Nanobody substitutions at a helix and loop site on small t antigen

This site on small t antigen posed a mixed chemical problem. Its helices offered leucine, isoleucine and methionine side chains to bury, but these lay among charged residues and beside a glycine-containing loop. A binder had to cover the nonpolar surface without leaving nearby polar groups stripped of water and short of partners.

Target sequence: MDHTLTRDESKLLMELLNLPMEQYGNFPLMRKAFLQKCKILHPDKGGDQETAKMLISLYKRLEAEVQSLNTDDCFTTDQVCEISNMIFLKDWRTCRMGSVKCTCLFCLLKREHKQQLIGRPKVWGTCYCFNCYILWFGLEHTYDIFLSWKALIAITPFRNLNI

Starting nanobody (VHH): QVQLVESGGGLVQAGGSLRLSCAASGFTSDIKVMAWFRRAPGKEREFVAAIFLPLGTTFYTDSVKGRFTISRDHAKNTVSLQMNSLRPEDTAVYYCAASTDIYKIRRVEYYEYWGQGTRVTVSA

In silico complex, binder last:
Amino acid sequence: MDHTLTRDESKLLMELLNLPMEQYGNFPLMRKAFLQKCKILHPDKGGDQETAKMLISLYKRLEAEVQSLNTDDCFTTDQVCEISNMIFLKDWRTCRMGSVKCTCLFCLLKREHKQQLIGRPKVWGTCYCFNCYILWFGLEHTYDIFLSWKALIAITPFRNLNI
Amino acid sequence: QVQLVESGGGLVQAGGSLRLSCAASGFTSDIKVMAWFRRAPGKEREFVAAIFLPLGTTFYTDSVKGRFTISRDHAKNTVSLQMNSLRPEDTAVYYCAASTDIYKIRRVEYYEYWGQGTRVTVSA
């Protein structure tokens, strides 16, 4: 059974990658950092083996939960939105308050969070809703932070959202 | 620019306990790891324990695991080593060390800052 990373484990992963927590979920950047740090953690370069195993374990657990890191053939979320006329956000104020009739991506992902099976942590990486994003990274519930979330969702394969 | 001061060494009988402390002063904002090394008579310094300061992740050499606990004390950049169930082979000079590098924590040559050492003697 794959474990999702805890908040502390995700912070440790980003510390080991030498990336700020604001970049958590920028998978191309994180993958590049992972490959670089694996090189400097190699024993021939004086790297610590236990630290290397920790980095690899954390990264591979995250990679297993985020299936899109290794596929080129899935439609991204912005591609699906373009084809289907699905929009990311209908109205910031209304959708933030929890409209249940809204079919924008923001609201669909909020409802998906509520419908996930009991017994799995509902955290960023297994849930892509905006609330998980802001809680996981300690961010504010603002429109500027929504734009950051939108940018990450846009490049995520649509099938990974489970909506 | 960073100064490390150890305290708490002394003489103790086998099975006893000691607590070592290391206070860091100066420009410590870039320090990411604090560690304890020890040097037994006639031997080179060897790794004992380390702690990542941001999140408190700990590392131990096998011979002390379960007996020694490295922790941060209430003051920032102050680190302690609680040594329980002490054995005569734990007799050594214990050194506090600090580094900005989290990738080479067991390698003595990659620690930038060192204390003067505190002597621990464990009698039979």

All structures and outcomes here reflect a model's prediction of the interface, and none was measured at the bench. Numbering is sequential along each chain and follows no antibody scheme.

At the start, the binder's CDR2 lay against target K11, L12, E15, E50 and M54, while its CDR3 reached from target L16 to the loop around G46 and D48. Each variant was built from, and compared with, the incumbent, meaning the best design up to that point.

1. L55S, in CDR2, scored above the starting design. Leucine had rested against target K11 and L12, whereas serine hydrogen bonded to target E15, and binder F52 also gained contact with that glutamate. A small hydrogen bond donor probably suited the carboxylate better than a bulky hydrocarbon did. This variant became the incumbent.

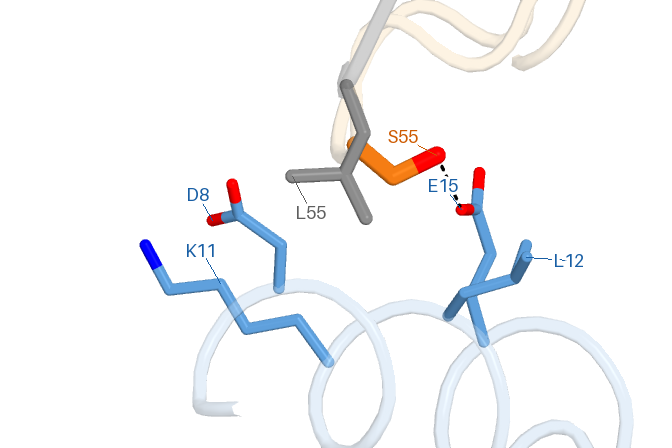
L55S near target D8, K11, L12 and E15, with the old side chain gray, the new one orange and target residues blue. The close-ups each come from a single predicted structure, whose polar contacts are dashed; a bond that most other predictions lack is treated as absent in the text.

2. S55A in CDR2 and R106I in CDR3 together scored far below the incumbent and were dropped. The variant could not be placed reliably on the target. Alanine removed the hydroxyl that had bonded to target E15, and isoleucine removed the charge that had paired with target D48 and E50. Either loss could have contributed.

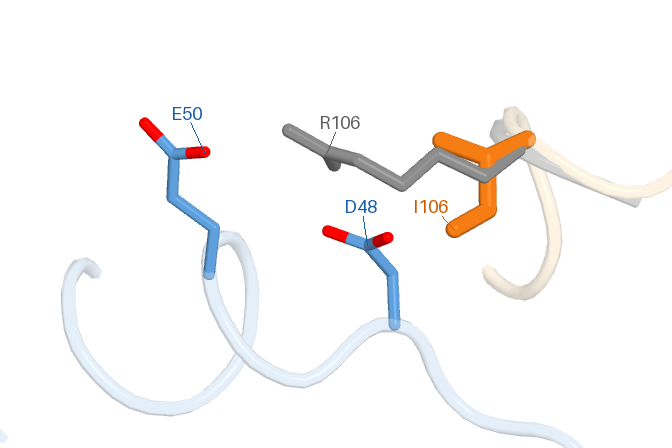
R106I beside target D48 and E50, with the variant laid onto the earlier design's pose.

3. F59W, in CDR2, left predicted affinity about the same and was not kept. Tryptophan retained phenylalanine's contacts with target E50 and M54 and added T51. However, binder T57 lost touch with M54, and binder R106 lay against E50 without its former salt bridge to that residue. The gains and losses may have cancelled.

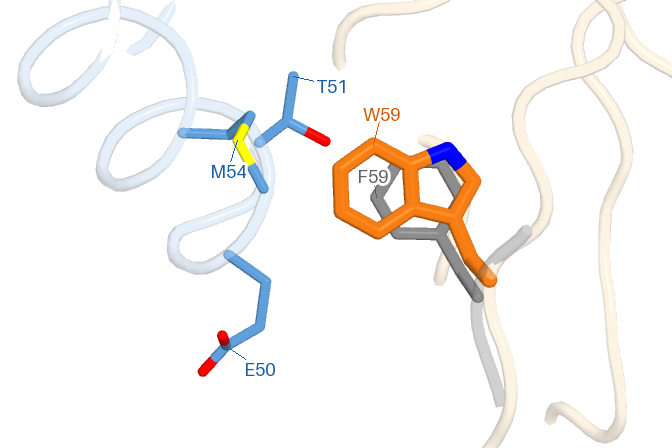
F59W with target E50, T51 and M54.

4. With F59N, predicted affinity fell sharply, so phenylalanine stayed. The ring had covered target E50 and M54, but no dependable pose showed what asparagine did in its place. A polar amide may have been costly to bury beside methionine, although that remained a guess.

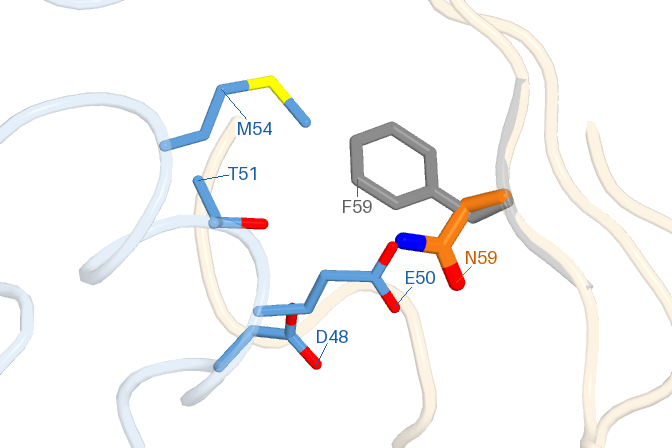
F59N superimposed on the earlier pose, near target D48, E50, T51 and M54.

5. K104S, in CDR3, scored level with the incumbent and was not carried forward. Lysine had leaned on target G46, while serine hydrogen bonded to that residue's backbone. Glycine leaves its backbone accessible, and a short polar contact apparently served about as well as the longer side chain's packing.

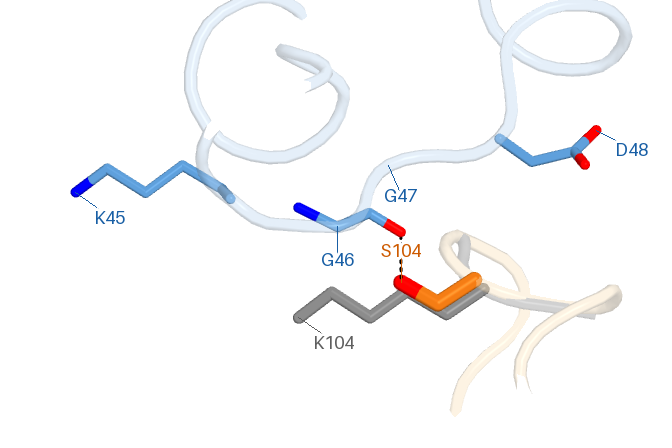
K104S alongside target K45, G46, G47 and D48.

6. Y103F, in CDR3, was expected to reduce affinity greatly, and tyrosine was retained. Its ring had sat against target K37, I40 and L41, its hydroxyl had bonded to the backbone of target L16, and its own backbone had paired with that of target D48. Phenylalanine lacks only the hydroxyl, yet the variant's placement became uncertain, suggesting that the bond to L16 anchored the ring.

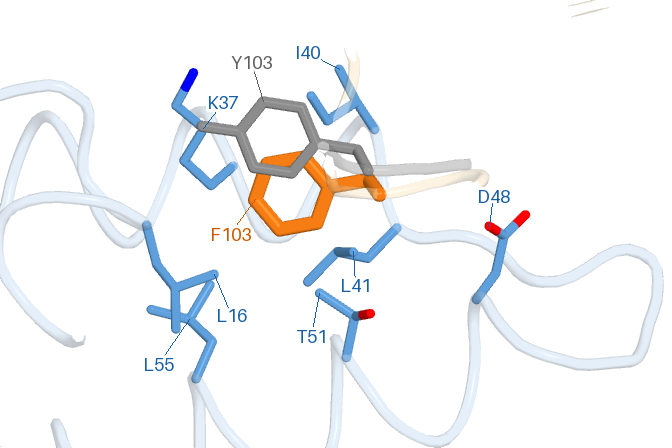
Y103F among target residues including L16, K37, I40, L41 and D48.

7. L53I and S55D, both in CDR2, scored far below the incumbent as a pair, and neither was kept. Binder L53 had made no consistent target contact, while S55 had bonded to target E15. The model settled on no convincing complex. Charge repulsion was plausible, but this variant alone could not exclude an effect of isoleucine on loop shape.

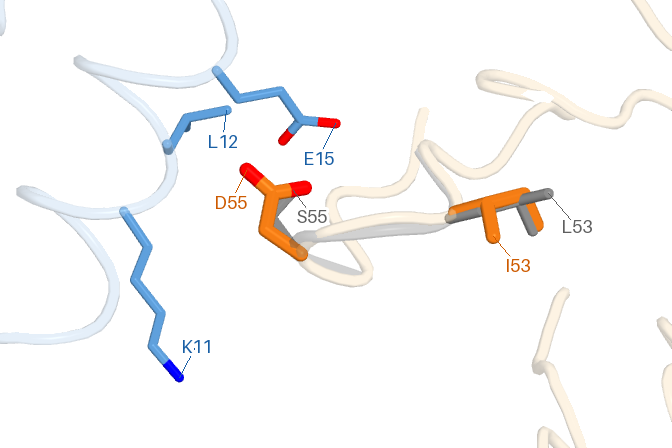
L53I and S55D overlaid on the earlier pose, with target K11, L12 and E15.

8. S55D alone was expected to hurt badly and was rejected. It too gave no reliable pose, so aspartate was enough to cause a large drop without L53I. It replaced a donor to target E15 with a negative charge, and the two carboxylates probably repelled each other.

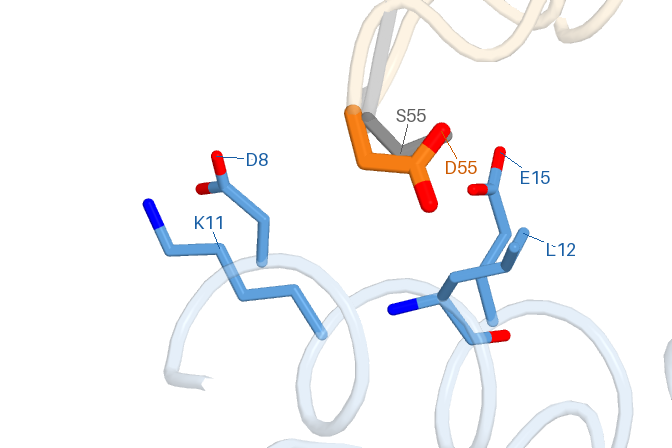
S55D placed on the earlier pose, near target D8, K11, L12 and E15.

9. With K32R in CDR1 and K104R in CDR3, predicted affinity rose, and both entered the incumbent. Binder K32 had hydrogen bonded to target N18, whereas R32 bonded to the backbone of target E15. R104 kept the contact with target G46 and added a bond to the backbone of K45. Arginine's long reach and multiple donors suit backbone carbonyls, which may explain the gain, but neither substitution could be credited separately.

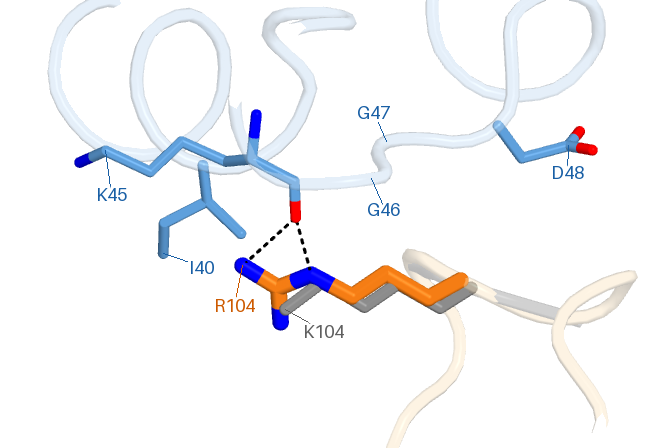
K104R with target I40, K45, G46, G47 and D48.

10. R106N, in CDR3, scored far below the incumbent and was discarded. Arginine had lain against target D48 and formed salt bridges with both D48 and E50. The variant's binding mode was unresolved, but a short, neutral amide presumably could not compensate these neighbouring acids.

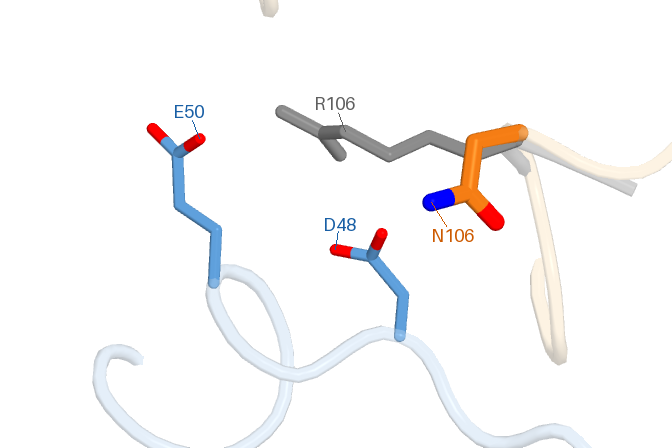
R106N mapped onto the earlier pose, beside target D48 and E50.

11. R104G was expected to reduce affinity, so arginine remained. Glycine lost the bond to the backbone of target K45 and only grazed G46 and D48. Binder R107 now met G46 and binder Y110 bonded to the K45 backbone, apparently without making up the difference. Since serine had been tolerated earlier, the cost may have come from greater loop flexibility or from having no side chain to engage the target.

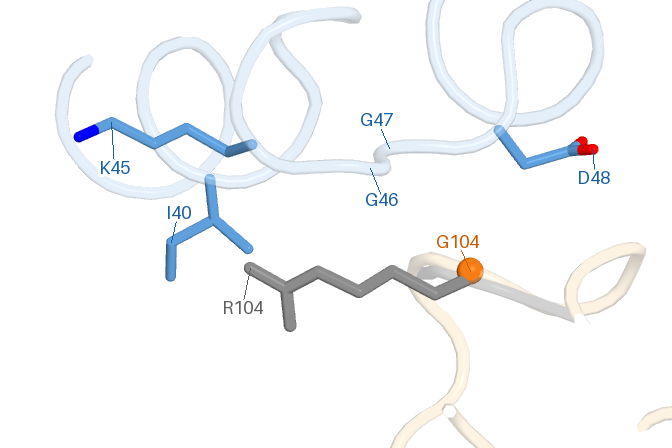
R104G near target I40 and residues K45 through D48.

12. R32Y sent predicted affinity steeply down and was not adopted. Arginine had donated a hydrogen bond to the backbone of target E15, and the tyrosine variant yielded no trustworthy pose. Lysine and arginine had both found polar partners here, so a rigid, neutral ring may have lacked the necessary flexibility or charge.

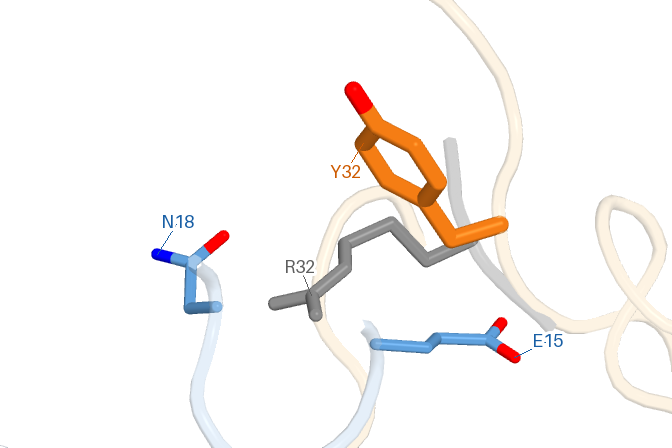
R32Y superimposed on the earlier pose, with target E15 and N18.

13. F59M made no appreciable difference to predicted affinity, and the incumbent stood. Methionine touched target E50 and M54, as phenylalanine had, and also reached T51. A flexible nonpolar chain seemed an adequate replacement for the ring, with no evident benefit from the added contact.

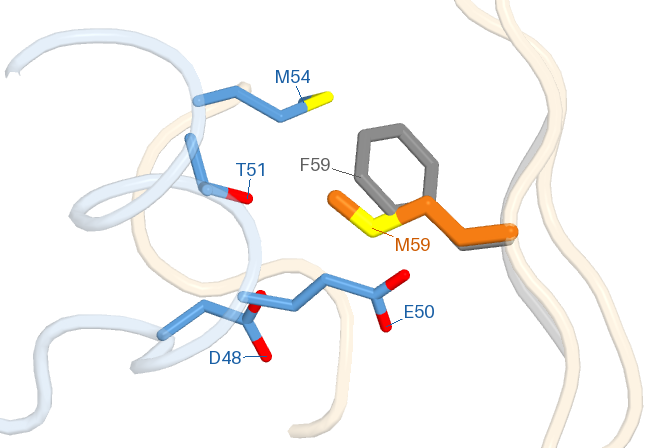
F59M beside target D48, E50, T51 and M54.

14. R107Y, in CDR3, scored far below the incumbent and was set aside. Arginine had only brushed target G46, while tyrosine made fuller contact with it, so the contacts did not explain the result. Losing positive charge near an acidic part of the target was one possible cause.

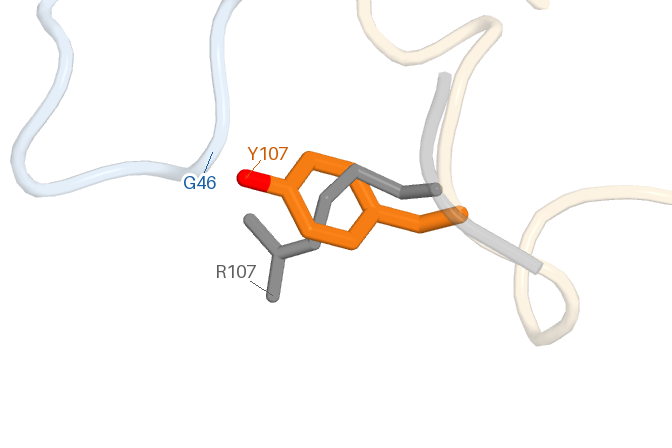
R107Y next to target G46.

15. P54F, in CDR2, was expected to enhance affinity and joined the incumbent. Proline had contacted only target E15. Phenylalanine spread across target K11, E15 and M21, its backbone hydrogen bonded to E15, and binder S55 gained contact with target L12. The benefit may have come both from burying more nonpolar surface and from supplying a backbone NH, which proline lacks.

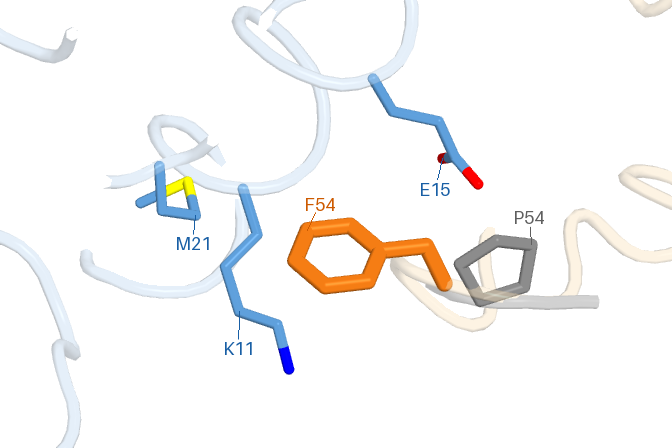
P54F with target K11, E15 and M21.

16. R106N, now made alongside F54, was expected to hurt severely, and arginine was kept. This time the contacts could be read: asparagine scarcely reached target D48, and the salt bridges to D48 and E50 were gone. That supported the inference that this position needed length and positive charge.

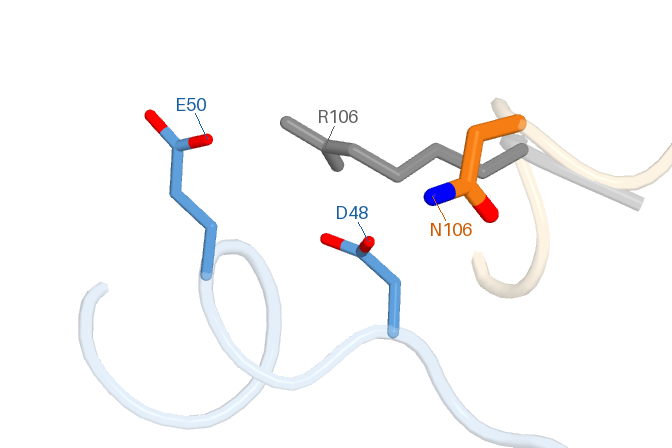
R106N near target D48 and E50.

17. F59G scored about even with the incumbent and was not taken up. Glycine gave up the contacts with target E50 and M54. Meanwhile, binder R32 exchanged its packing against target N18 for a hydrogen bond, and binder R106 gained packing against E50. The ring therefore looked dispensable, and its loss alone was unlikely to explain the earlier fall with asparagine.

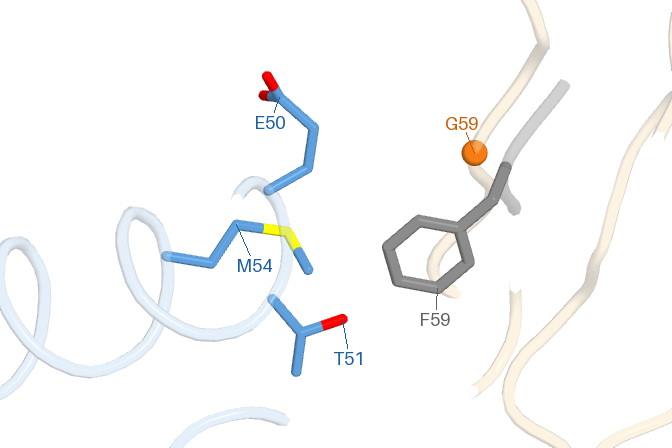
F59G with target E50, T51 and M54.

The best design overall was variant 15, which carried K32R, P54F, L55S and K104R. It scored far above the start, and its interface was predicted with confidence.

Final sequence: QVQLVESGGGLVQAGGSLRLSCAASGFTSDIRVMAWFRRAPGKEREFVAAIFLFSGTTFYTDSVKGRFTISRDHAKNTVSLQMNSLRPEDTAVYYCAASTDIYRIRRVEYYEYWGQGTRVTVSA

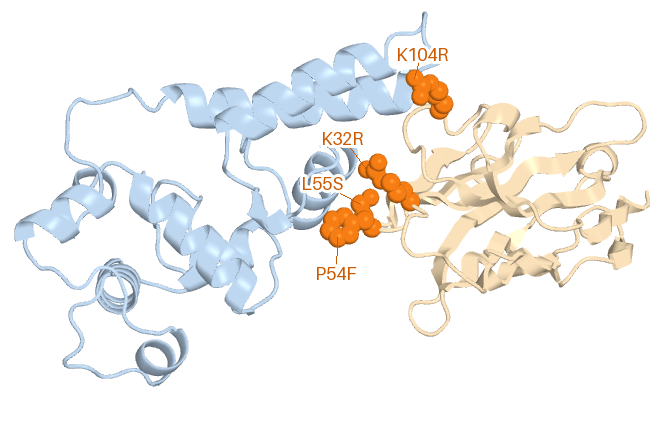
The whole final complex, with the target pale blue, the binder pale orange and side chains that differ from the start shown as orange spheres.

In CDR3, the predictions favored tyrosine at binder position 103, with its ring against target L16, K37, I40 and L41 and its hydroxyl on the L16 backbone, and arginine at 106 to pair with target D48 and E50. Around target E15, they favored an aromatic residue at binder position 54 and a small, neutral donor at 55. Arginines at 32 and 104 were preferred as a pair, each reaching target backbone. Binder F52, T57, I102 and I105 supplied further packing but were never varied.

The substitutions predicted to hurt were an acid at binder position 55, loss of the hydroxyl at 103, a short neutral residue at 106, glycine at 104, and tyrosine at 32 or 107. Position 59 accepted tryptophan, methionine or glycine without gain, but not asparagine. Overall, the predictions favored a binder that covered the target's nonpolar helical surface while offering donors to its backbone and positive charge to its D48 and E50 pair.